# Reading a Nanobody Interface, One Mutation at a Time

Near the end of this target's chain sits a tyrosine that offers both a flat aromatic ring and chances to hydrogen bond. The target is a phage protein, and the sequence shown may be only one domain of it. The binder is a nanobody, a single antibody domain that makes most of its contacts through three loops, CDR1 to CDR3.

Everything here, structures and outcomes alike, is computed: a model predicts each interface and judges the change in binding, and nothing has been measured.

Target sequence: MAKLYTRFEVKGKEYELKYGLEAIELIDENGGPFEFVQKAMQGKIGDFVSVIYYALIHTEQGITRKDVEEEIKRQLASEELSFDDVLKFNKAVVLNSFFFQKTVNKLLASMTEEQKKSFESLYE

Starting binder sequence: QVQLVESGGGLVQPGGSLRLSCVDSRSNIFYLLMNWYRQAPGKERELVAALNLFGSTKYADSVKGRFTISRDNAKNTVYLQMRDLKPEDTAVYYCNLIPLGPGEDSPWGQGTQVTVSS

A model of the two together, with the target as the first chain:
Amino acid sequence: MAKLYTRFEVKGKEYELKYGLEAIELIDENGGPFEFVQKAMQGKIGDFVSVIYYALIHTEQGITRKDVEEEIKRQLASEELSFDDVLKFNKAVVLNSFFFQKTVNKLLASMTEEQKKSFESLYE
Amino acid sequence: QVQLVESGGGLVQPGGSLRLSCVDSRSNIFYLLMNWYRQAPGKERELVAALNLFGSTKYADSVKGRFTISRDNAKNTVYLQMRDLKPEDTAVYYCNLIPLGPGEDSPWGQGTQVTVSS
Repeated sequence: MAKLYTRFEVKGKEYELKYGLEAIELIDENGGPFEFVQKAMQGKIGDFVSVIYYALIHTEQGITRKDVEEEIKRQLASEELSFDDVLKFNKAVVLNSFFFQKTVNKLLASMTEEQKKSFESLYE
Repeated sequence: QVQLVESGGGLVQPGGSLRLSCVDSRSNIFYLLMNWYRQAPGKERELVAALNLFGSTKYADSVKGRFTISRDNAKNTVYLQMRDLKPEDTAVYYCNLIPLGPGEDSPWGQGTQVTVSS
């Protein structure tokens, strides 16, 4: 079974990654959803910390941004997390996000049928 | 205001190679979808190659194994590498890039002519 990029371990426990309302509000306050998606696609480690941290707020387990940063550093140092894994996490979280779905829906409304067919073949 | 410029076409012999470029004058923009189309005289425009945000690609059956779409983010340029060119590849080639952002358009440019002839 291939690695699933929908869960992340922090402080010895594994949690589901998803964006709740509080995460959405923080994203809105920090440059907005389009900038967030663009940063995630760049794959920089600092932005990856934000991608994971915001995706854990819904757990209400007191997980801080620093907790996430420390865990990412640990996993990189131990080679449990590769740079390829970072990109795969960002891809998985973005595809499941409300922001990506809203962005795509707006863009689909303006696409020609040629463009929609191309999109559908690549974003199944 | 220039947004999108195709280049790299020309006259080439069968079996030859060309690399087409699509340069967007905008900076720090990501694309949901990057397409190359072509249109031969008297024919409908057809999708040749597509590349998505995550690196997945799709090619027309007639060009699979011969053409490769790619992106250079540092230059904000999308390429179509064409190898083993055939007379039936003769067409005007157009890129079409769909930005990840509201209100951004990518109108069709004039394209770049590729002619494969002995």

Numbering runs sequentially along each chain, so it won't match standard antibody schemes. The tyrosine is target Tyr123. In the starting model it meets binder Leu32 from CDR1 and Asn52, Leu53 and Phe54 from CDR2. CDR3 reaches other helices, with binder Leu100 against target Val37 and Thr103, and Pro102 against Phe34. Each trial changes the running best, which at first is the starting design.

## 1. F30I

Q: Would the binder bind better or worse after F30I, in CDR1?

A: Neither; predicted binding is about the same, and the running best keeps Phe30. Phe30 lies against target Gln38 and Gln42, while Ile30 keeps only Gln38. Small contact gains by binder Tyr37, Leu47 and Leu100 accompany the loss of one by Leu32. Perhaps an aromatic ring matters little here because both glutamines are polar.

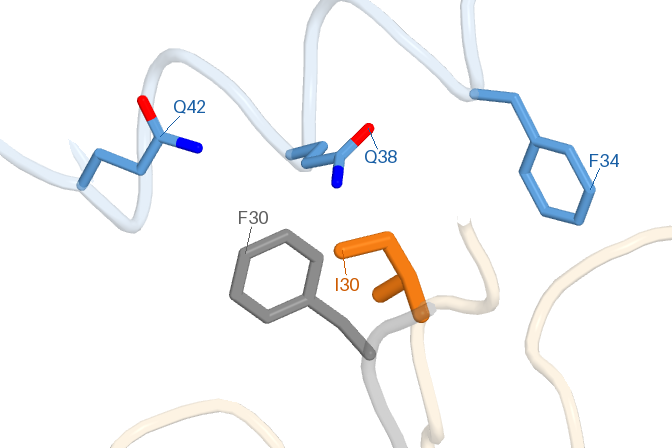
F30I beside target Phe34, Gln38 and Gln42, with the old side chain gray, the new one orange and the target's residues blue. Dashes in these pictures mark polar contacts in a single prediction; the description keeps to bonds found in a majority of the models.

## 2. L51T

Q: Assume L51T is introduced in CDR2. Is binding to the target predicted to drop?

A: Yes, it is predicted to drop, so Leu51 stays. In the running best, Leu51 only grazes target Leu122. With Thr51 the model can't settle on a reliable arrangement, so there are no new contacts to read. One plausible factor is polarity: threonine is less greasy than the leucine it replaces.

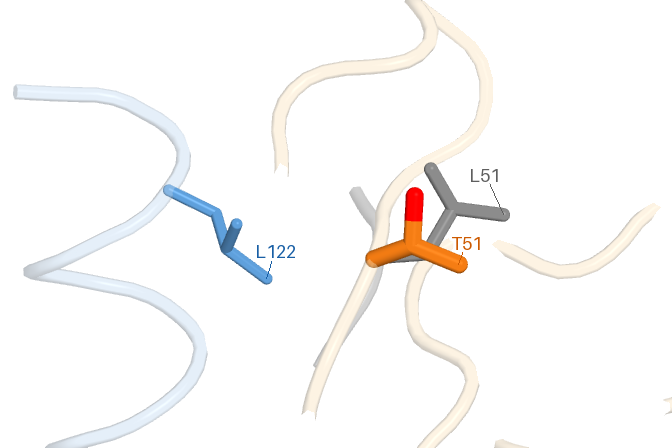
L51T beside target Leu122.

## 3. L32P + L51I + F54V

Q: Please excuse the basic question, but what does L32P + L51I + F54V do to affinity for the target?

A: It reduces it, by a large margin in the prediction, and none of the three is kept. Leu32 touches target Leu107, Phe119 and Tyr123, and its backbone hydrogen bonds to Tyr123. Phe54 covers target Met41, Lys91, Leu95 and Tyr123, while Leu51 adds little. The new complex has no trustworthy placement. Proline lacks the backbone N–H that other residues have, and valine is smaller than phenylalanine, so either could hurt, but the trial can't divide the blame.

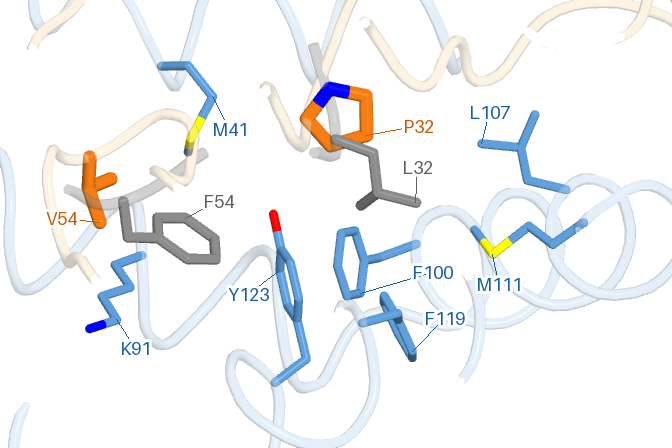
L32P and F54V laid onto the earlier design's pose, near target Met41, Lys91, Phe100, Leu107, Met111, Phe119 and Tyr123.

## 4. L51N

Q: Is L51N tolerated without loss of affinity?

A: No, much of the affinity is predicted to be lost, and Leu51 remains. The original side chain makes only slight contact with target Leu122, and Asn51 yields no dependable pose. Asparagine is more polar than threonine, and this drop is larger than the one in trial 2, which fits a preference for a greasy residue here. The slight contact alone doesn't explain so large a loss.

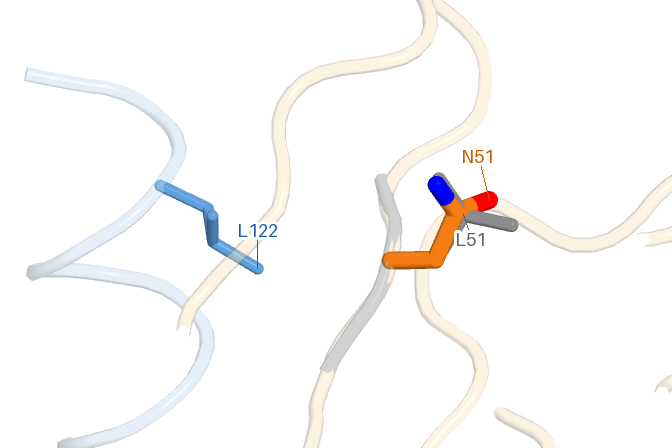
L51N laid onto the earlier design's pose, near target Leu122.

## 5. L53K + N96E + P102V

Q: Would the binder bind better or worse after L53K + N96E + P102V?

A: Far worse, the model predicts, and the running best is unchanged. Leu53 packs against target Met41 and makes a backbone hydrogen bond to Tyr123. In CDR3, Asn96 hydrogen bonds to target Gln115 and Pro102 rests on Phe34. None of these contacts can be confirmed in the variant, whose pose is uncertain. Two mutations bring charge to neutral positions, a possible cost, though the three effects can't be separated.

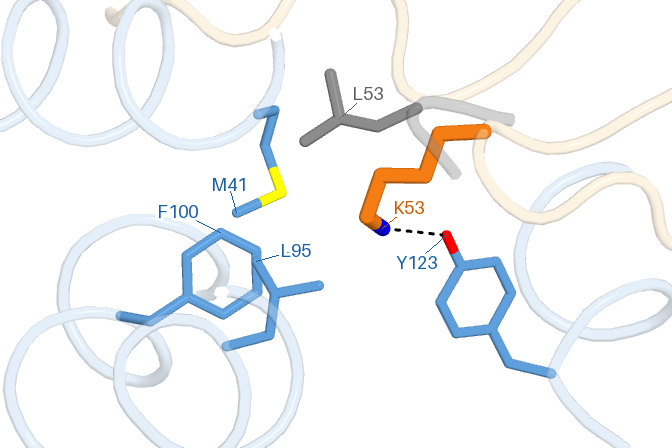
L53K beside target Met41, Leu95, Phe100 and Tyr123.

## 6. F54L

Q: Assume F54L is introduced. Is binding to the target predicted to drop?

A: Yes, a drop is predicted, and Phe54 stays. This CDR2 side chain lies across target Met41, Lys91, Leu95 and Tyr123. Leucine is also greasy, yet the model finds no reliable pose with it. Its smaller, non-aromatic side chain probably can't cover the same surface as well.

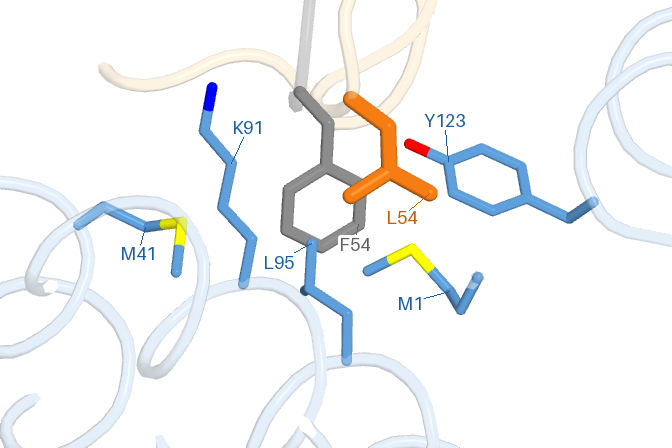
F54L beside target Met1, Met41, Lys91, Leu95 and Tyr123.

## 7. L53G

Q: What does L53G do to affinity for the target?

A: It raises it, according to the prediction, and Gly53 is carried forward in the new running best. Leu53's contact with target Met41 disappears, but the backbone hydrogen bond to Tyr123 survives, since it never needed the side chain. Next door, Phe54 gains contacts with target Ala40 and Val94, while Leu47 gains Ser118. Perhaps the smaller residue gives Phe54 room to settle.

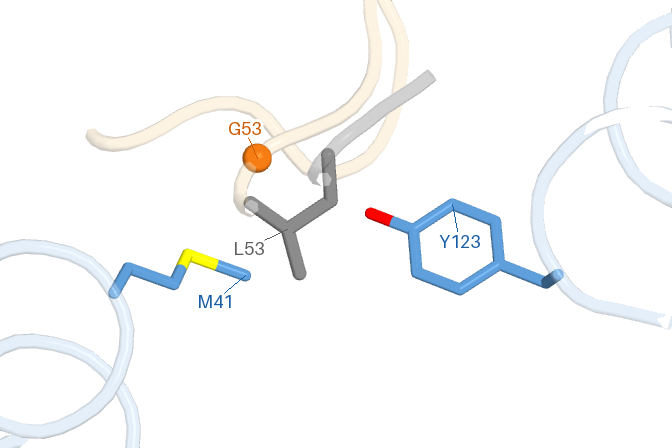
L53G beside target Met41 and Tyr123.

## 8. K58G

Q: Is K58G tolerated without loss of affinity?

A: No, some affinity is predicted to be lost, so Lys58 stays for now. At the edge of CDR2, Lys58 lies against target Ser121 and Leu122. Glycine has no side chain to replace those contacts, the likeliest reason for the drop, and the variant's pose is too uncertain to show what else shifts.

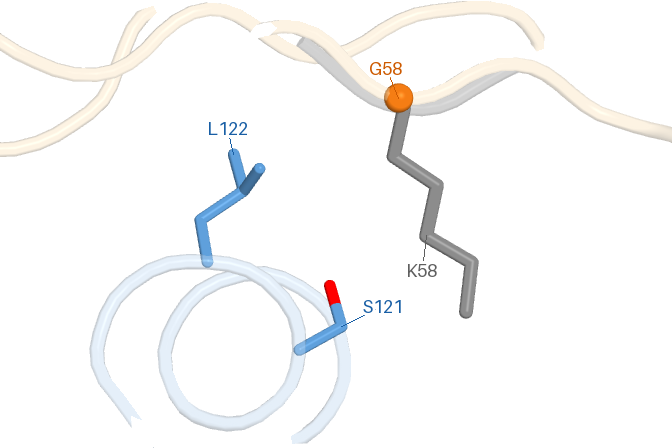
K58G laid onto the earlier design's pose, near target Ser121 and Leu122.

## 9. L32W + L51M + G53V

Q: Would the binder bind better or worse after L32W + L51M + G53V?

A: Much worse, by the model's estimate, and all three are dropped. Leu32 now packs on target Phe100, Phe119 and Tyr123, and both it and Gly53 offer backbone hydrogen bonds to Tyr123. Leu51 still only brushes Leu122. No confident arrangement emerges for the variant. Trp32 and Val53 are both bulkier than what they replace, so crowding is possible, but no single mutation can be singled out.

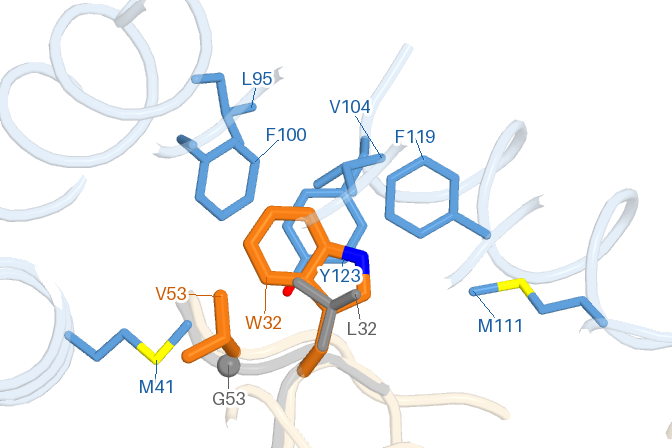
L32W and G53V laid onto the earlier design's pose, near target Met41, Leu95, Phe100, Val104, Met111, Phe119 and Tyr123.

## 10. L32Y + L51M + G53N

Q: Assume L32Y + L51M + G53N is introduced. Is binding to the target predicted to drop?

A: Yes, steeply, and the running best still carries Leu32, Leu51 and Gly53. The contacts at stake are those of trial 9, centered on target Tyr123, and again the model can't place the variant reliably. Tyr32 and Asn53 are also larger than the residues they replace, so crowding remains a possible cause. With L51M present in both trials, its share stays unknown.

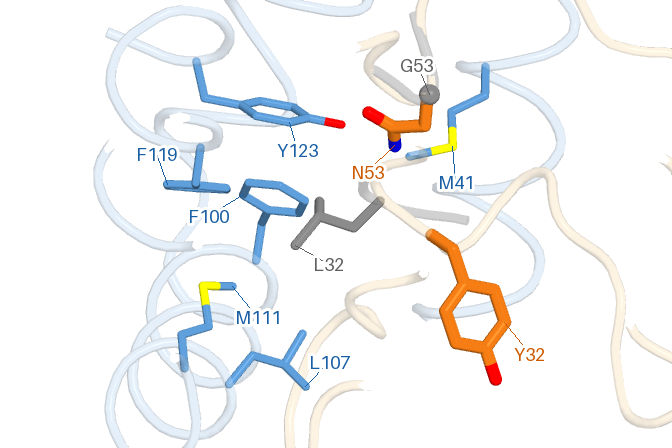
L32Y and G53N laid onto the earlier design's pose, near target Met41, Phe100, Leu107, Met111, Phe119 and Tyr123.

## 11. F30I + K58G + G101R

Q: What does F30I + K58G + G101R do to affinity for the target?

A: It raises it, the model predicts, and all three mutations enter the new running best. Ile30 touches target Phe34 and Gln38, where Phe30 touched only Gln38. Gly58 keeps just a trace of contact with Leu122. In CDR3, Arg101 packs on target Phe34 and forms a salt bridge with Glu35, an attraction between opposite charges that glycine couldn't offer. Since F30I was neutral and K58G harmful alone in earlier backgrounds, G101R is a reasonable suspect for the gain, but it is never tested alone.

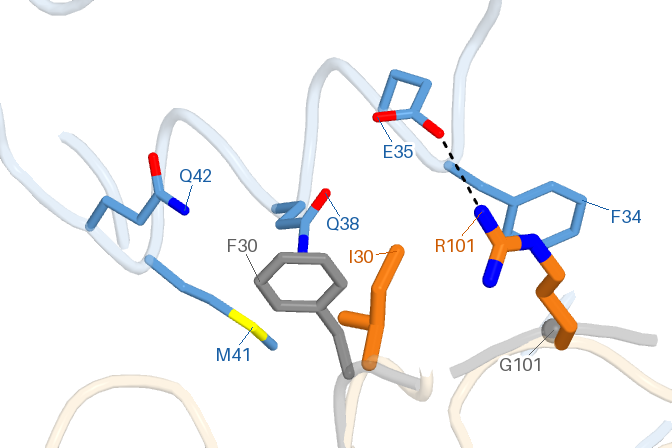
F30I and G101R beside target Phe34, Glu35, Gln38, Met41 and Gln42.

## 12. F54K

Q: Is F54K tolerated without loss of affinity?

A: No, a large loss of affinity is predicted, and Phe54 is retained. Its ring now touches target Ala40, Met41, Asn90, Lys91, Val94 and Tyr123. Lysine swaps that greasy surface for a positive charge close to the target's own Lys91, so repulsion and lost packing probably both count. The variant has no dependable pose.

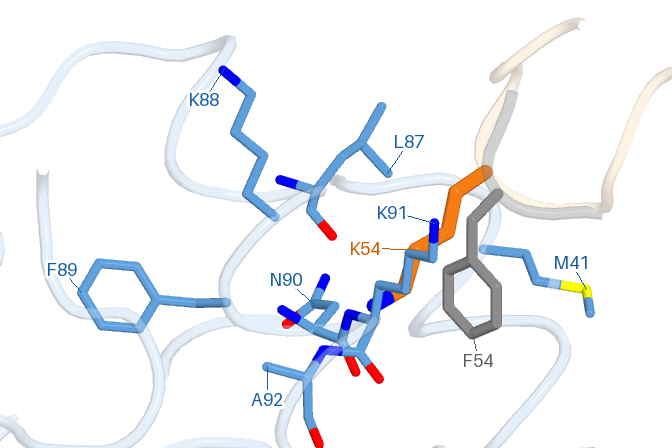
F54K laid onto the earlier design's pose, near target Met41, Leu87, Lys88, Phe89, Asn90, Lys91 and Ala92.

## 13. A50V

Q: Would the binder bind better or worse after A50V, in CDR2?

A: Worse, apparently, in the model's prediction, and Ala50 stays. The contacts don't explain it. Ala50 hardly reaches target Ser118 and Leu122, whereas Val50 packs on both, and binder Leu100 even gains Thr103. More contact doesn't guarantee better predicted binding; the extra bulk may carry a strain that a contact list can't show.

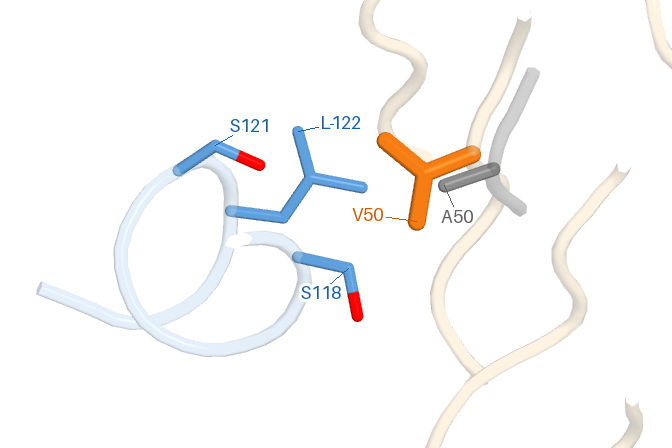
A50V beside target Ser118, Ser121 and Leu122.

## 14. I30L

Q: Assume I30L is introduced. Is binding to the target predicted to drop?

A: No, it is predicted to stay about level, and Ile30 is kept. Leu30 holds on to target Gln38 and trades Phe34 for Met41. Elsewhere, Leu100 gains Thr103, but Arg101 loses its salt bridge with Glu35 and Pro102 loses Leu107. Isoleucine and leucine are similar in size and greasiness, which suits a near-neutral result.

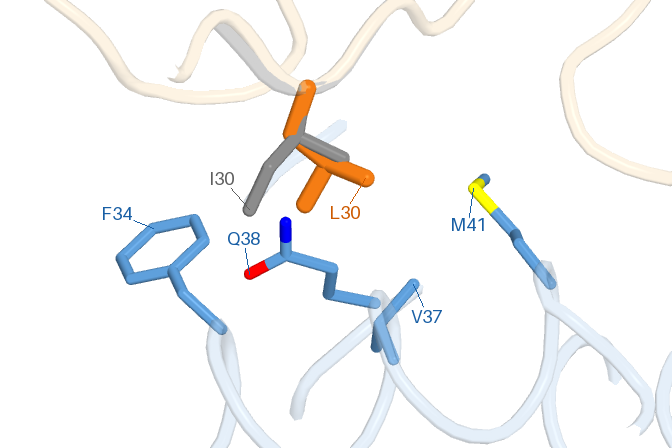
I30L beside target Phe34, Val37, Gln38 and Met41.

## 15. S56D

Q: What does S56D do to affinity for the target?

A: It raises it, in the model's view, and Asp56 joins the new running best. Ser56, in CDR2, already hydrogen bonds to target Lys91. Asp56 turns that into a salt bridge, and its negative charge opposite a positive lysine is the likely source of the gain. Nearby, Phe54 also picks up a contact with target Leu95.

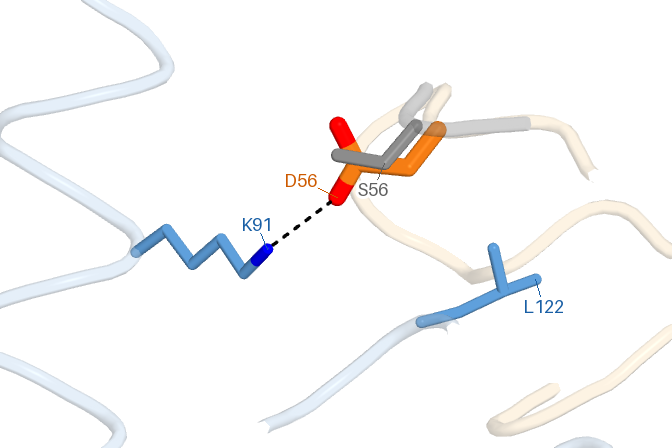
S56D beside target Lys91 and Leu122.

## 16. P99V

Q: Is P99V tolerated without loss of affinity?

A: No, a large loss is predicted, and Pro99 stays. Both the old and new side chains barely reach target Leu107, and the only listed loss is binder Leu33's contact with Tyr123. That seems too little to account for the size of the drop. Proline is more rigid than valine, so a change in the shape of CDR3 is possible, but the contacts don't establish it.

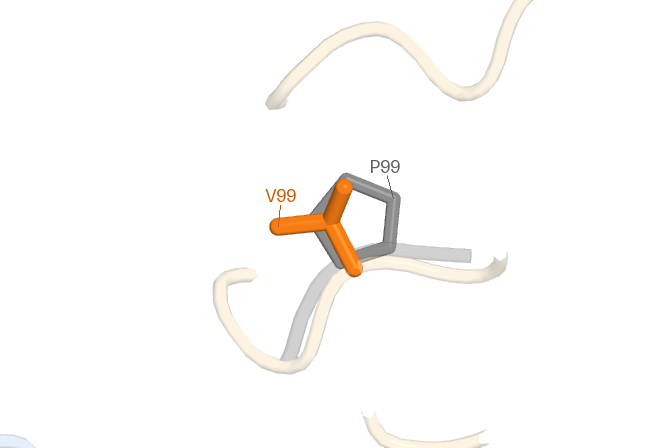
P99V, with no target residue close enough to be drawn.

## 17. S106D

Q: Would the binder bind better or worse after S106D, in CDR3?

A: Far worse, the model predicts, so Ser106 is kept. It only skims target Gln115, and Asp106 leaves the pose unresolved. The target's neighboring Glu114 is negative too, so repulsion may contribute. An added negative charge that pays off beside Lys91 needn't do so here.

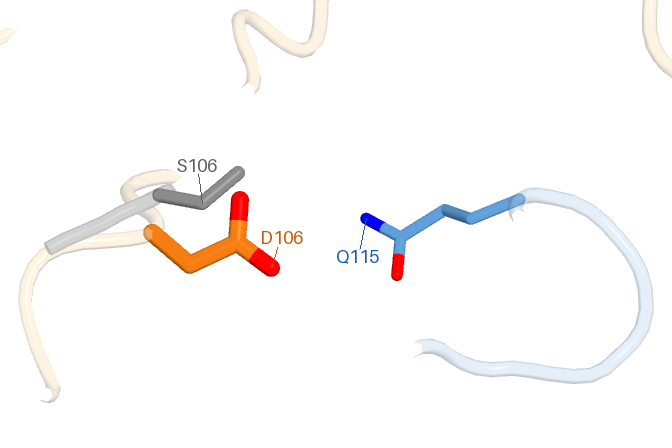
S106D laid onto the earlier design's pose, near target Gln115.

## 18. D56S + I98P + L100P

Q: Assume D56S + I98P + L100P is introduced. Is binding to the target predicted to drop?

A: Yes, sharply, and none of it is adopted. D56S gives up the salt bridge with target Lys91. Ile98 packs on target Met111 and Gln115, and Leu100 on Phe34, Val37 and Phe100. No reliable pose shows what replaces them. Losing the charge pair and two greasy side chains together could plausibly explain the fall, but not how much each contributes.

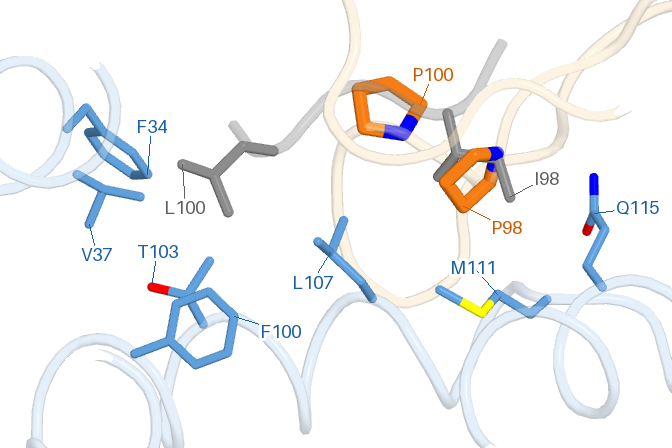
I98P and L100P laid onto the earlier design's pose, near target Phe34, Val37, Phe100, Thr103, Leu107, Met111 and Gln115.

## The overall best

The best design is the one from trial 15, carrying F30I + L53G + S56D + K58G + G101R. It is predicted to bind far better than the starting design, and its modelled interface is confident. Arg101 still packs on target Phe34, though its salt bridge with Glu35 no longer appears.

Final binder sequence: QVQLVESGGGLVQPGGSLRLSCVDSRSNIIYLLMNWYRQAPGKERELVAALNGFGDTGYADSVKGRFTISRDNAKNTVYLQMRDLKPEDTAVYYCNLIPLRPGEDSPWGQGTQVTVSS

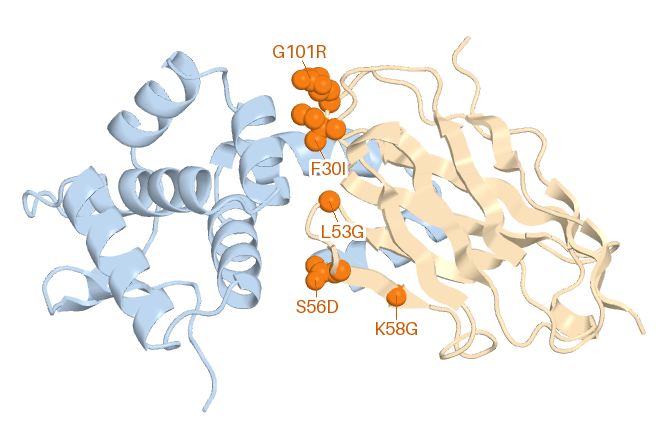
The whole final complex, with the target pale blue, the binder pale orange and the side chains that differ from the start shown as orange spheres.

## What this target wants from a binder

The predictions favor a broad aromatic side chain at binder position 54, lying across target Met41, Lys91, Leu95 and Tyr123. Leucine and lysine both lose there on their own. Beside it, they favor glycine at 53, where the backbone does the bonding to Tyr123, and a negative charge at 56 to pair with Lys91.

Leucine looks best kept at 51, since the polar replacements fail alone; isoleucine and methionine appear only in losing groups. Leucine at 32 also seems worth keeping for its greasy contacts and backbone bond, though its replacements are likewise tested only in groups. Position 30 is forgiving, with little to choose between the greasy residues tried.

In CDR3, greasy residues at 98 and 100 suit the target's Met111, Val37 and Phe100, and Asn96 supplies a hydrogen bond to Gln115, but the evidence for all three comes from contacts and grouped mutations. Arginine at 101 is promising near Phe34 and Glu35, though unproven alone. Lys58 helps in one background, yet glycine there is part of a winning group.

The predictions warn against a positive charge at 54, a negative one at 106, added bulk at 50 and the loss of proline at 99. The last two are reminders that a contact list doesn't tell the whole story.